# Nanobody design review: bacterial ribonuclease 3

The target is bacterial ribonuclease 3, an enzyme that cleaves double-stranded RNA.

Target sequence: MSDIERLRRAIGFPVRGGGLLNQALTHRSAGAVNYERLEYLGDSVLEFVVSEYLYLRFPHAAEGQLTRTRAQIVKEPTLARVARSLSLGDYLRLGGGELKSGGFDRDSILADALEAIIGAFYLDGGLETAREFVLERFADELEGVDPERVHKDPKTMLQEQLQGRGGALPVYEVAGVSGAAHDQVFVVHCRIPGDDRVFEGEGGSKRKAEQSAAVKALSALSTAERHVRERSA

Starting nanobody (VHH) sequence: QVQLVESGGGMVQPGGSLRLSCAASGFRVSLFDMSWVRRAPGKGPEWVSYIGGPEGEILYADSVKGRFTISRDNAKNTLYLQMNSLKPEDTALYYCARNRLNSLEVTYWGQGTQVTVSS

Structure prediction before any mutation:
């Protein structure tokens, strides 16, 4: 049995705000007063604090680089990892069904609770208090990022390359879906208006298959450019 | 818990040098704005130097420009103040401080280390 007071001391949450901390740790399965509204607020606070940090830290990075870098820091696996570093699962209040299904160790619940705690810090002590919590708890992630090494996803890269030539946007369509509901394989075709080629990709989701198709298209465009330069030399 | 512990003060003759250290715990010095602030006998706090956490911008009070250098070692989580060409008017209790982001407003103070410059 874990004592919420242990968590409160570890994260420096004041005693007077203990009701907010308890709410932030309560899943909707355990009560009407739960973390969902705090999570809503905390998501915005987290996004702002990370954006502010990246803006100041990397004054020469382009907006797209900043946006992609932020996404890496605030994505669910990252939030769940930070939540686990605090052993948040030990303090969660879950309804019986959710508890039996292992909700205390589910990434989505852990991430939501962490965002709710950020919201609770904000309501208790304002933006500066929330900023301190975020910067301290995400320190490894914040120190470890390099906007120049966060690759644009292939769909975005393809779109930008085609727009740079004055061309139309690529078109993606699902060509097939196979496998069981929990283990599907999507096949996607990517077409570039004005080009007869079809670039096929596959993946475990529609989005992953689209990215795979975009990689194929980008490779083909790069190869064509090299052949033109080689003949012109 | 945020904790700032200064060291490196002492007595030195005019023209001498000292290096102050501030060991930080409870946060990473690379992520927060930090300052050195001093309090001379009978006077209020005087800002000395600042280093921006995220952007790394460094600022000095006019009275110390060219003589003092602020730096940090992220691996040791330590802030430094190298003080050269010390003058009697540099005699003060020197505090390590953590600032509100992008501001000279101090949110956490160390206990201070005494620097005395006299013949």
């Amino acid at each position: 049995m874990s004592d919420i007071e242990r968590l409160r001391r570890a994260i420096g949450f004041p005693v007077r705000g203990g009701g907010l901390l308890n709410q932030a740790l309560t899943h909707r399965s355990a009560g009407a007063v739960n973390y969902e509204r705090l999570e809503y607020l905390g998501d915005s606070v987290l996004e702002f604090v990370v954006s502010e940090y990246l803006y100041l830290r990397f004054p020469h990075a382009a907006e797209g680089q900043l946006t992609r870098t932020r996404a890496q820091i605030v994505k669910e696996p990252t939030l769940a990892r930070v939540a686990r570093s605090l052993s948040l699962g030990d303090y969660l209040r879950l309804g019986g069904g959710e508890l039996k299904s292992g909700g205390f160790d589910r990434d989505s619940i852990l991430a939501d609770a962490l965002e709710a705690i950020i919201g609770a810090f904000y309501l208790d002590g304002g933006l500066e208090t929330a900023r301190e919590f975020v910067l301290e708890r995400f320190a490894d992630e914040l120190e470890g990022v390099d906007p120049e090494r966060v690759h644009k996803d292939p769909k975005t890269m393809l779109q930008e390359q085609l727009q740079g030539r004055g061309g139309a946007l690529p078109v993606y369509e699902v060509a097939g879906v196979s496998g069981a509901a929990h283990d599907q394989v999507f096949v996607v075709h990517c077409r570039i208006p004005g080009d007869d080629r079809v670039f096929e990709g596959e993946g475990g989701s529609k989005r992953k298959a689209e990215q795979s198709a975009a990689v194929k298209a980008l490779s083909a465009l790069s190869t064509a450019e090299r052949h033109v330069r080689e003949r012109s030399a | 818990q945020v904790q700032l512990v200064e060291s490196g003060g002492g007595m030195v003759q005019p023209g001498g040098s000292l290096r102050l250290s501030c060991a930080a715990s409870g946060f990473r010095v690379s992520l927060f704005d930090m300052s050195w602030v001093r309090r001379a006998p009978g006077k209020g706090p005087e800002w000395v130097s600042y280093i921006g956490g995220p952007e790394g911008e460094i600022l000095y009070a006019d009275s110390v420009k060219g003589r003092f250098t602020i730096s940090r070692d992220n691996a040791k989580n330590t802030l430094y103040l190298q003080m050269n060409s010390l003058k009697p008017e540099d005699t003060a209790l020197y505090y390590c401080a953590r600032n509100r982001l992008n501001s000279l407003e101090v949110t956490y103070w160390g206990q201070g280390t005494q620097v005395t410059v006299s013949s």

The site is helical and draws on two stretches of the target. One supplies Glu52, Tyr53, Leu56 and Arg57, and the other Glu128, Arg131, Glu132, Leu135, Glu136, Ala139, Asp140, Leu142 and Glu143. Numbering is sequential along each chain and follows no antibody scheme.

All structures and outcomes here are computed, and none has been measured. Each candidate adds one mutation to the template, meaning the best design so far.

## 1. Tyrosine in place of Leu101

Leu101 sits in the binder's CDR3, and its contacts are unknown because the starting design cannot be placed reliably on the target. Versus that template, the tyrosine variant is predicted to be much the stronger binder.

Tyr101 rests against the target's Glu52, Leu56 and Arg131, with a hydrogen bond to Glu52 and a backbone hydrogen bond to Glu128. A broad ring probably fills the space between these side chains better than leucine does. This candidate becomes the template.

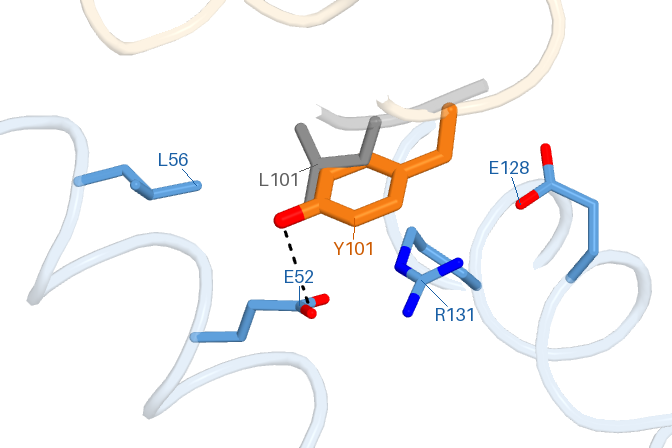
Tyrosine (orange) in place of Leu101 (gray), with the target's Glu52, Leu56, Glu128 and Arg131 in blue. In every panel, a dashed line is a polar contact in that particular model; the text follows the consensus of the predictions, so the two can differ.

## 2. Histidine in place of Leu31

In CDR1, Leu31 nestles among the target's Tyr53, Ala139, Leu142 and Glu143. The prediction for histidine reads as a probable loss in affinity.

His31 keeps those neighbors and hydrogen-bonds to Tyr53 and Glu143, but the binder's Arg28 loses its packing and salt bridge with Glu143. The new bonds apparently do not repay that loss and the cost of putting a polar ring in a largely nonpolar spot. Leu31 stays.

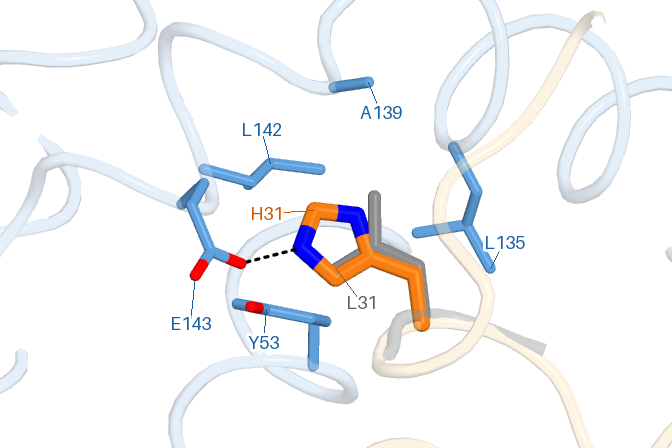
Histidine in place of Leu31, with the target's Tyr53, Leu135, Ala139, Leu142 and Glu143.

## 3. Tyrosine in place of Ser30

Ser30, also in CDR1, hydrogen-bonds to the target's Glu143. When tyrosine is introduced, the modelled complex is far weaker.

Tyr30 still bonds to Glu143 and now leans against it, while the binder's Arg28 loses its salt bridge to the target's Asp140. The larger side chain may disturb the arrangement that lets the arginine reach that acid. The template keeps serine.

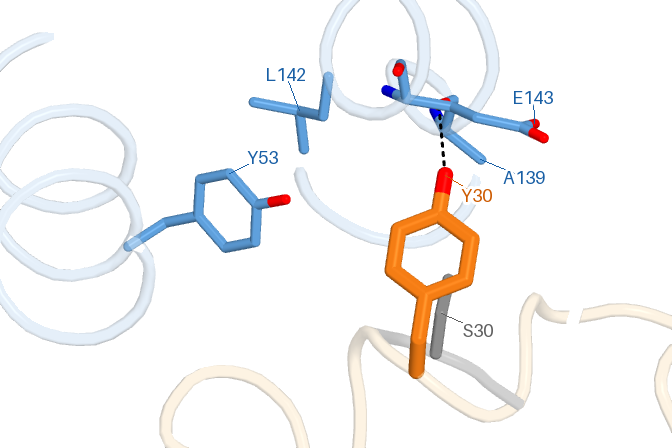
Tyrosine in place of Ser30, with the target's Tyr53, Ala139, Leu142 and Glu143.

## 4. Leucine in place of Arg28

Arg28 of CDR1 lies along the target's Ala139 and Glu143 and forms salt bridges with Asp140 and Glu143. Between the leucine variant and the template, the predicted binding advantage goes heavily to the template.

The variant has no dependable docked position, so its contacts cannot be read. Leucine cannot pair with acidic side chains, which suggests that the arginine's charge helps anchor this loop. The mutation is dropped.

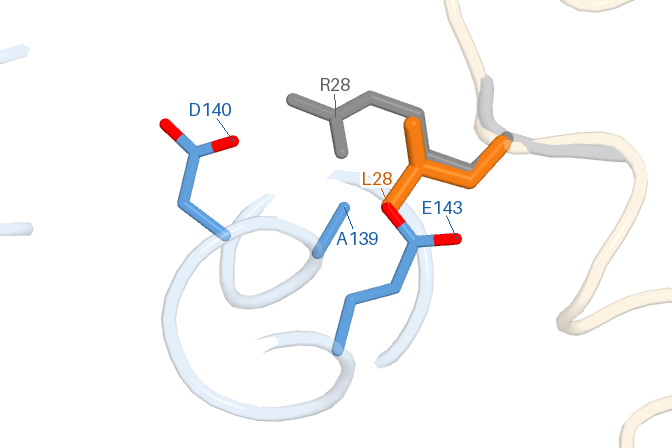
Leucine in place of Arg28, overlaid on the template's pose beside the target's Ala139, Asp140 and Glu143.

## 5. Isoleucine in place of Glu55

Glu55, in CDR2, only grazes the target's Leu56. The isoleucine variant's engagement with the target is expected to remain steady.

Ile55 does settle against Leu56, a reasonable pairing of nonpolar side chains, but the closer contact brings no evident benefit. The template is unchanged.

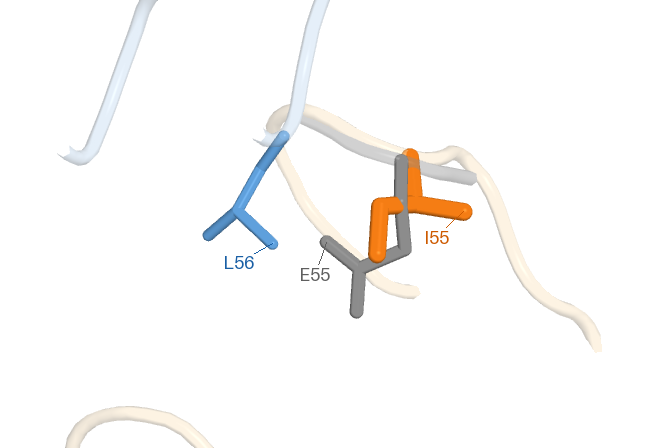
Isoleucine in place of Glu55, with the target's Leu56.

## 6. Asparagine in place of Gly26

Gly26 lies at the start of CDR1, in marginal contact with the target's Glu136. With asparagine there, computed binding is about the same as for the template.

Asn26 makes no lasting contact with the target. The position probably lies at the rim of the interface, where this side chain neither helps nor obstructs. Glycine is kept.

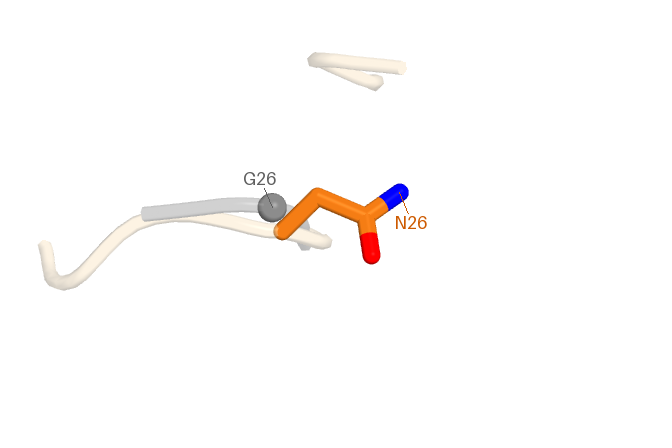
Asparagine in place of Gly26, with no target residue near enough to be drawn.

## 7. Arginine in place of Phe32

Phe32 of CDR1 presses against the target's Glu132, Leu135 and Glu136. Versus the template, the arginine variant is predicted to be a far weaker binder.

No reliable bound arrangement emerges. Although the nearby glutamates might seem to invite a positive charge, the ring probably serves to cover Leu135 and the glutamates' carbon stems, a job that flexible, charged arginine does poorly. Phe32 remains.

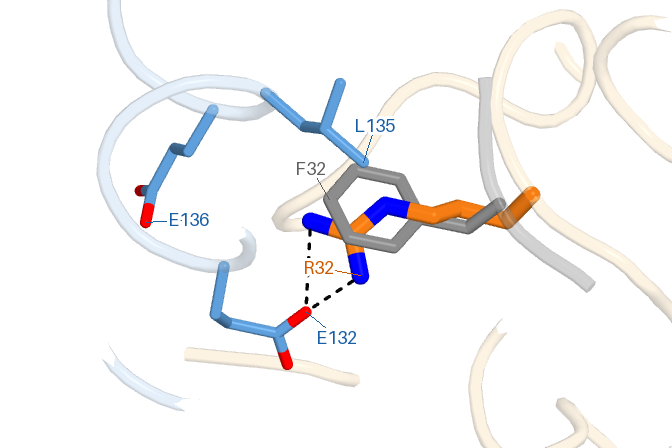
Arginine in place of Phe32, with the target's Glu132, Leu135 and Glu136.

## 8. Phenylalanine in place of Tyr101

This CDR3 mutation removes the hydroxyl from Tyr101, which hydrogen-bonds to the target's Glu52 and sits against Glu52, Leu56 and Arg131. The computed result points to a probable gain in affinity.

Phe101 keeps the same packing and the backbone hydrogen bond to Glu128, giving up only the bond to Glu52. The ring therefore seems to be what made tyrosine preferable to leucine. The hydroxyl may cost more to strip of water than its bond returns. This candidate becomes the template.

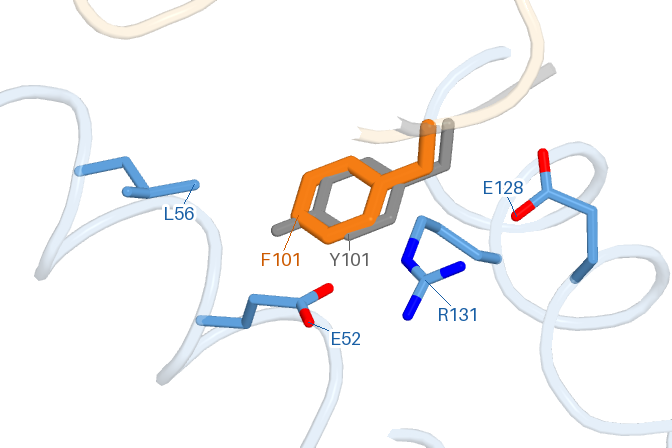
Phenylalanine in place of Tyr101, with the target's Glu52, Leu56, Glu128 and Arg131.

## 9. Asparagine in place of Arg100

Arg100, next door in CDR3, rests on the target's Glu128. When asparagine is introduced, the predicted complex is weaker.

The shorter Asn100 hardly reaches Glu128. Reduced packing is a likely cause, and the loss of positive charge near an acidic surface may contribute, even though Arg100 shows no salt bridge. Arginine is retained.

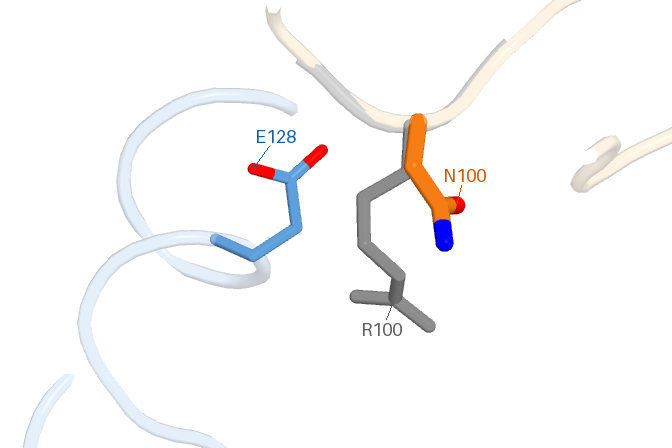
Asparagine in place of Arg100, with the target's Glu128.

## 10. Glutamate in place of Tyr108

Tyr108, at the end of CDR3, just brushes the target's Glu132. In modelled binding, the template has the advantage over the glutamate variant.

Glu108 finds no stable partner on the target. So small a change in contacts does not explain the result, although repulsion from the acidic helix is a possibility. The mutation is set aside.

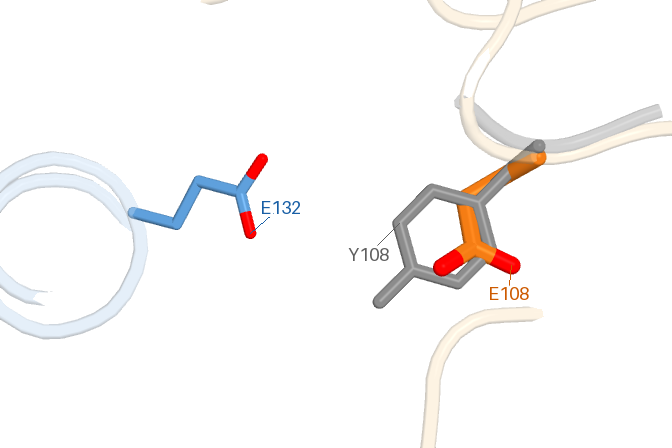
Glutamate in place of Tyr108, with the target's Glu132.

## 11. Phenylalanine in place of Leu31

Here an aromatic ring replaces the CDR1 leucine that contacts the target's Tyr53, Ala139, Leu142 and Glu143. The variant's engagement with the target is predicted to fade sharply.

Phe31 retains those contacts and also reaches Leu135, but the binder's Phe32 loses its contact with the target's Glu136. The extra bulk probably displaces that neighbor. Histidine also disrupts a nearby contact, so the space seems better suited to leucine than to a ring. Leu31 stays.

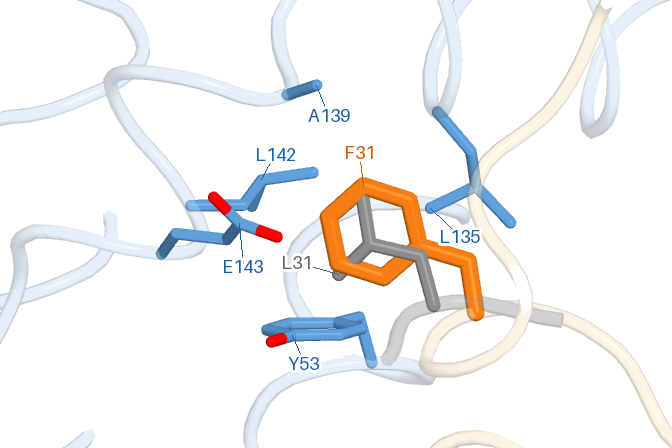
Phenylalanine in place of Leu31, with the target's Tyr53, Leu135, Ala139, Leu142 and Glu143.

## 12. Methionine in place of Phe32

This mutation puts a flexible nonpolar chain where the CDR1 ring spans the target's Glu132, Leu135 and Glu136. With methionine there, predicted binding is far weaker than for the template.

Met32 holds on to Leu135 alone. Nonpolar character appears insufficient, and the breadth of the ring is probably needed to reach the flanking glutamates. The template keeps phenylalanine.

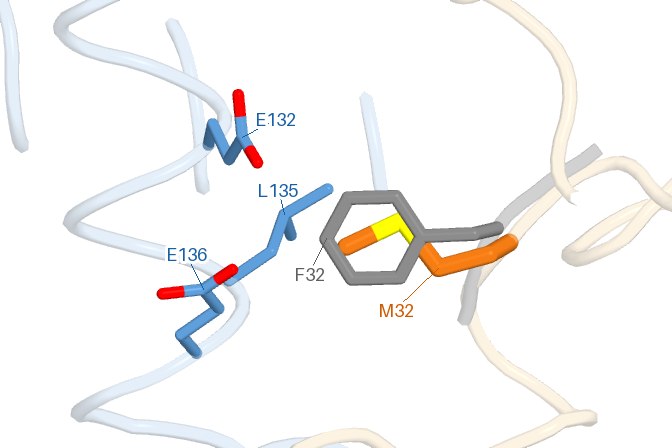
Methionine in place of Phe32, with the target's Glu132, Leu135 and Glu136.

## 13. Glutamate in place of Phe32

The same ring, lying over the target's Glu132, Leu135 and Glu136, now gives way to an acid. Versus the template, the glutamate variant is expected to be much the weaker binder.

Its position on the target is too uncertain to assign contacts. Like arginine and methionine, glutamate lacks the flat aromatic surface, and it probably adds repulsion from the target's glutamates. It is not carried forward.

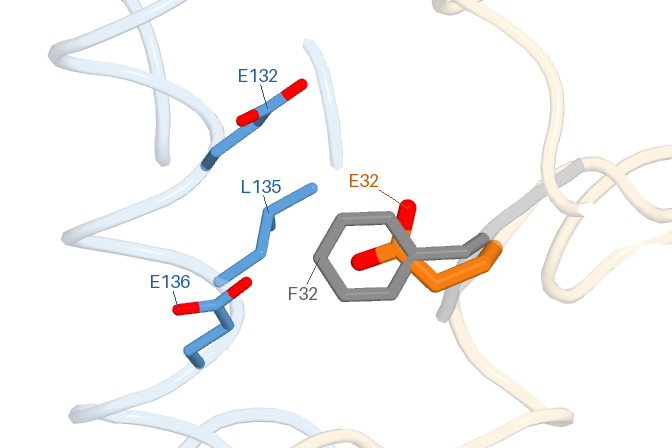
Glutamate in place of Phe32, overlaid on the template's pose beside the target's Glu132, Leu135 and Glu136.

## 14. Serine in place of Arg28

In the template, this CDR1 arginine pairs with the target's Asp140 and Glu143 and also touches Ala139. For serine, the prediction is a probable loss in affinity.

Ser28 hydrogen-bonds to Glu143, but the salt bridges and packing are gone. That remaining polar link may be why the setback is more moderate than leucine's against the earlier template. Arg28 remains.

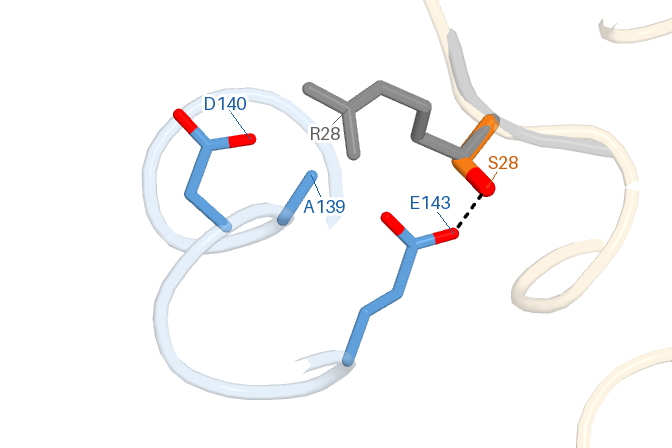
Serine in place of Arg28, with the target's Ala139, Asp140 and Glu143.

## 15. Threonine in place of Glu55

Glu55 of CDR2 makes only glancing contact with the target's Leu56. When threonine is introduced, the modelled complex is tighter.

Thr55 sits against Leu56. Isoleucine also makes that contact and removes the negative charge, yet gives no gain on the earlier template, so neither feature alone explains the result. Threonine's smaller size or its hydroxyl may suit the loop better. This candidate becomes the template.

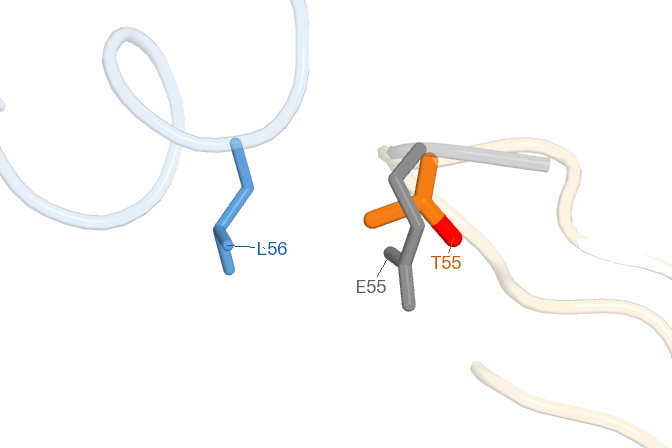
Threonine in place of Glu55, with the target's Leu56.

## 16. Aspartate in place of Arg28

This mutation reverses the charge of the CDR1 residue that rests on the target's Ala139 and forms salt bridges with Asp140 and Glu143. In predicted binding, the template holds a large advantage over the variant.

Asp28 still touches Ala139 but brings its negative charge close to Asp140 and Glu143. Attraction has probably become repulsion, consistent with a larger loss than for neutral serine. The template keeps arginine.

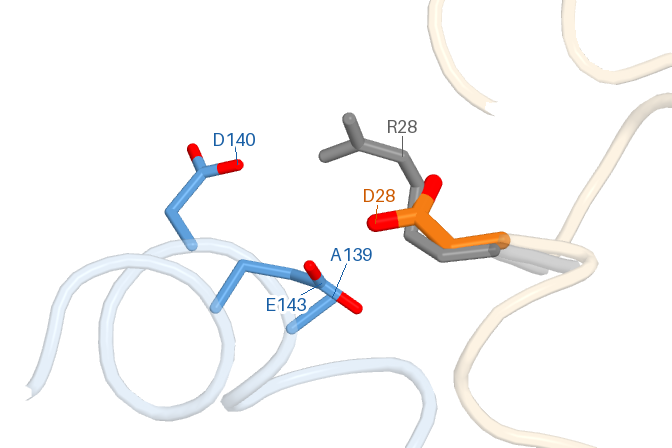
Aspartate in place of Arg28, with the target's Ala139, Asp140 and Glu143.

## The resulting design

Candidate 15 is the best of the series, with threonine in place of Glu55 and phenylalanine in place of the original Leu101. It is predicted to bind far better than the starting design, and its interface is modelled with confidence.

Final sequence: QVQLVESGGGMVQPGGSLRLSCAASGFRVSLFDMSWVRRAPGKGPEWVSYIGGPTGEILYADSVKGRFTISRDNAKNTLYLQMNSLKPEDTALYYCARNRFNSLEVTYWGQGTQVTVSS

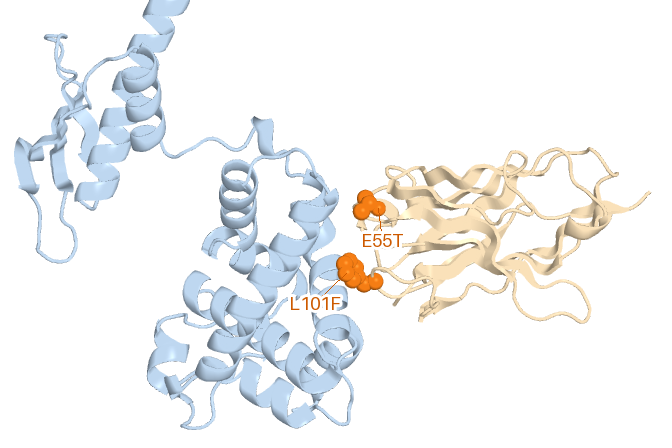
The whole final complex, with the target in pale blue, the binder in pale orange and the side chains that differ from the start as orange spheres.

## What this target wants from a binder

The predictions favor well-fitted nonpolar side chains supported by positive charges facing the target's acids. Binder position 101 does best with an aromatic ring against the target's Glu52, Leu56 and Arg131, with phenylalanine ahead of tyrosine and leucine far behind.

In CDR1, the preferred set is Arg28 to pair with the target's Asp140 and Glu143, a small Ser30 to hydrogen-bond to Glu143, Leu31 to fit beside Tyr53 and Leu142, and Phe32 to cover Leu135 and its flanking glutamates.

Elsewhere on the binder, the predictions favor threonine at position 55 and keeping Arg100 and Tyr108, while position 26 tolerates asparagine. The binder's Arg98 forms salt bridges with the target's Glu132 and Glu136, and its Pro54 lies against the target's Tyr53, Leu56 and Arg57, though no candidate tests either position.

The changes to avoid, by these predictions, are acids at binder positions 28, 32 and 108, loss of the arginine at 28 or the ring at 32, and rings at 30 or 31. Those added rings make new contacts at a neighbor's expense, so a mutation in CDR1 is best judged by its effect on the whole loop.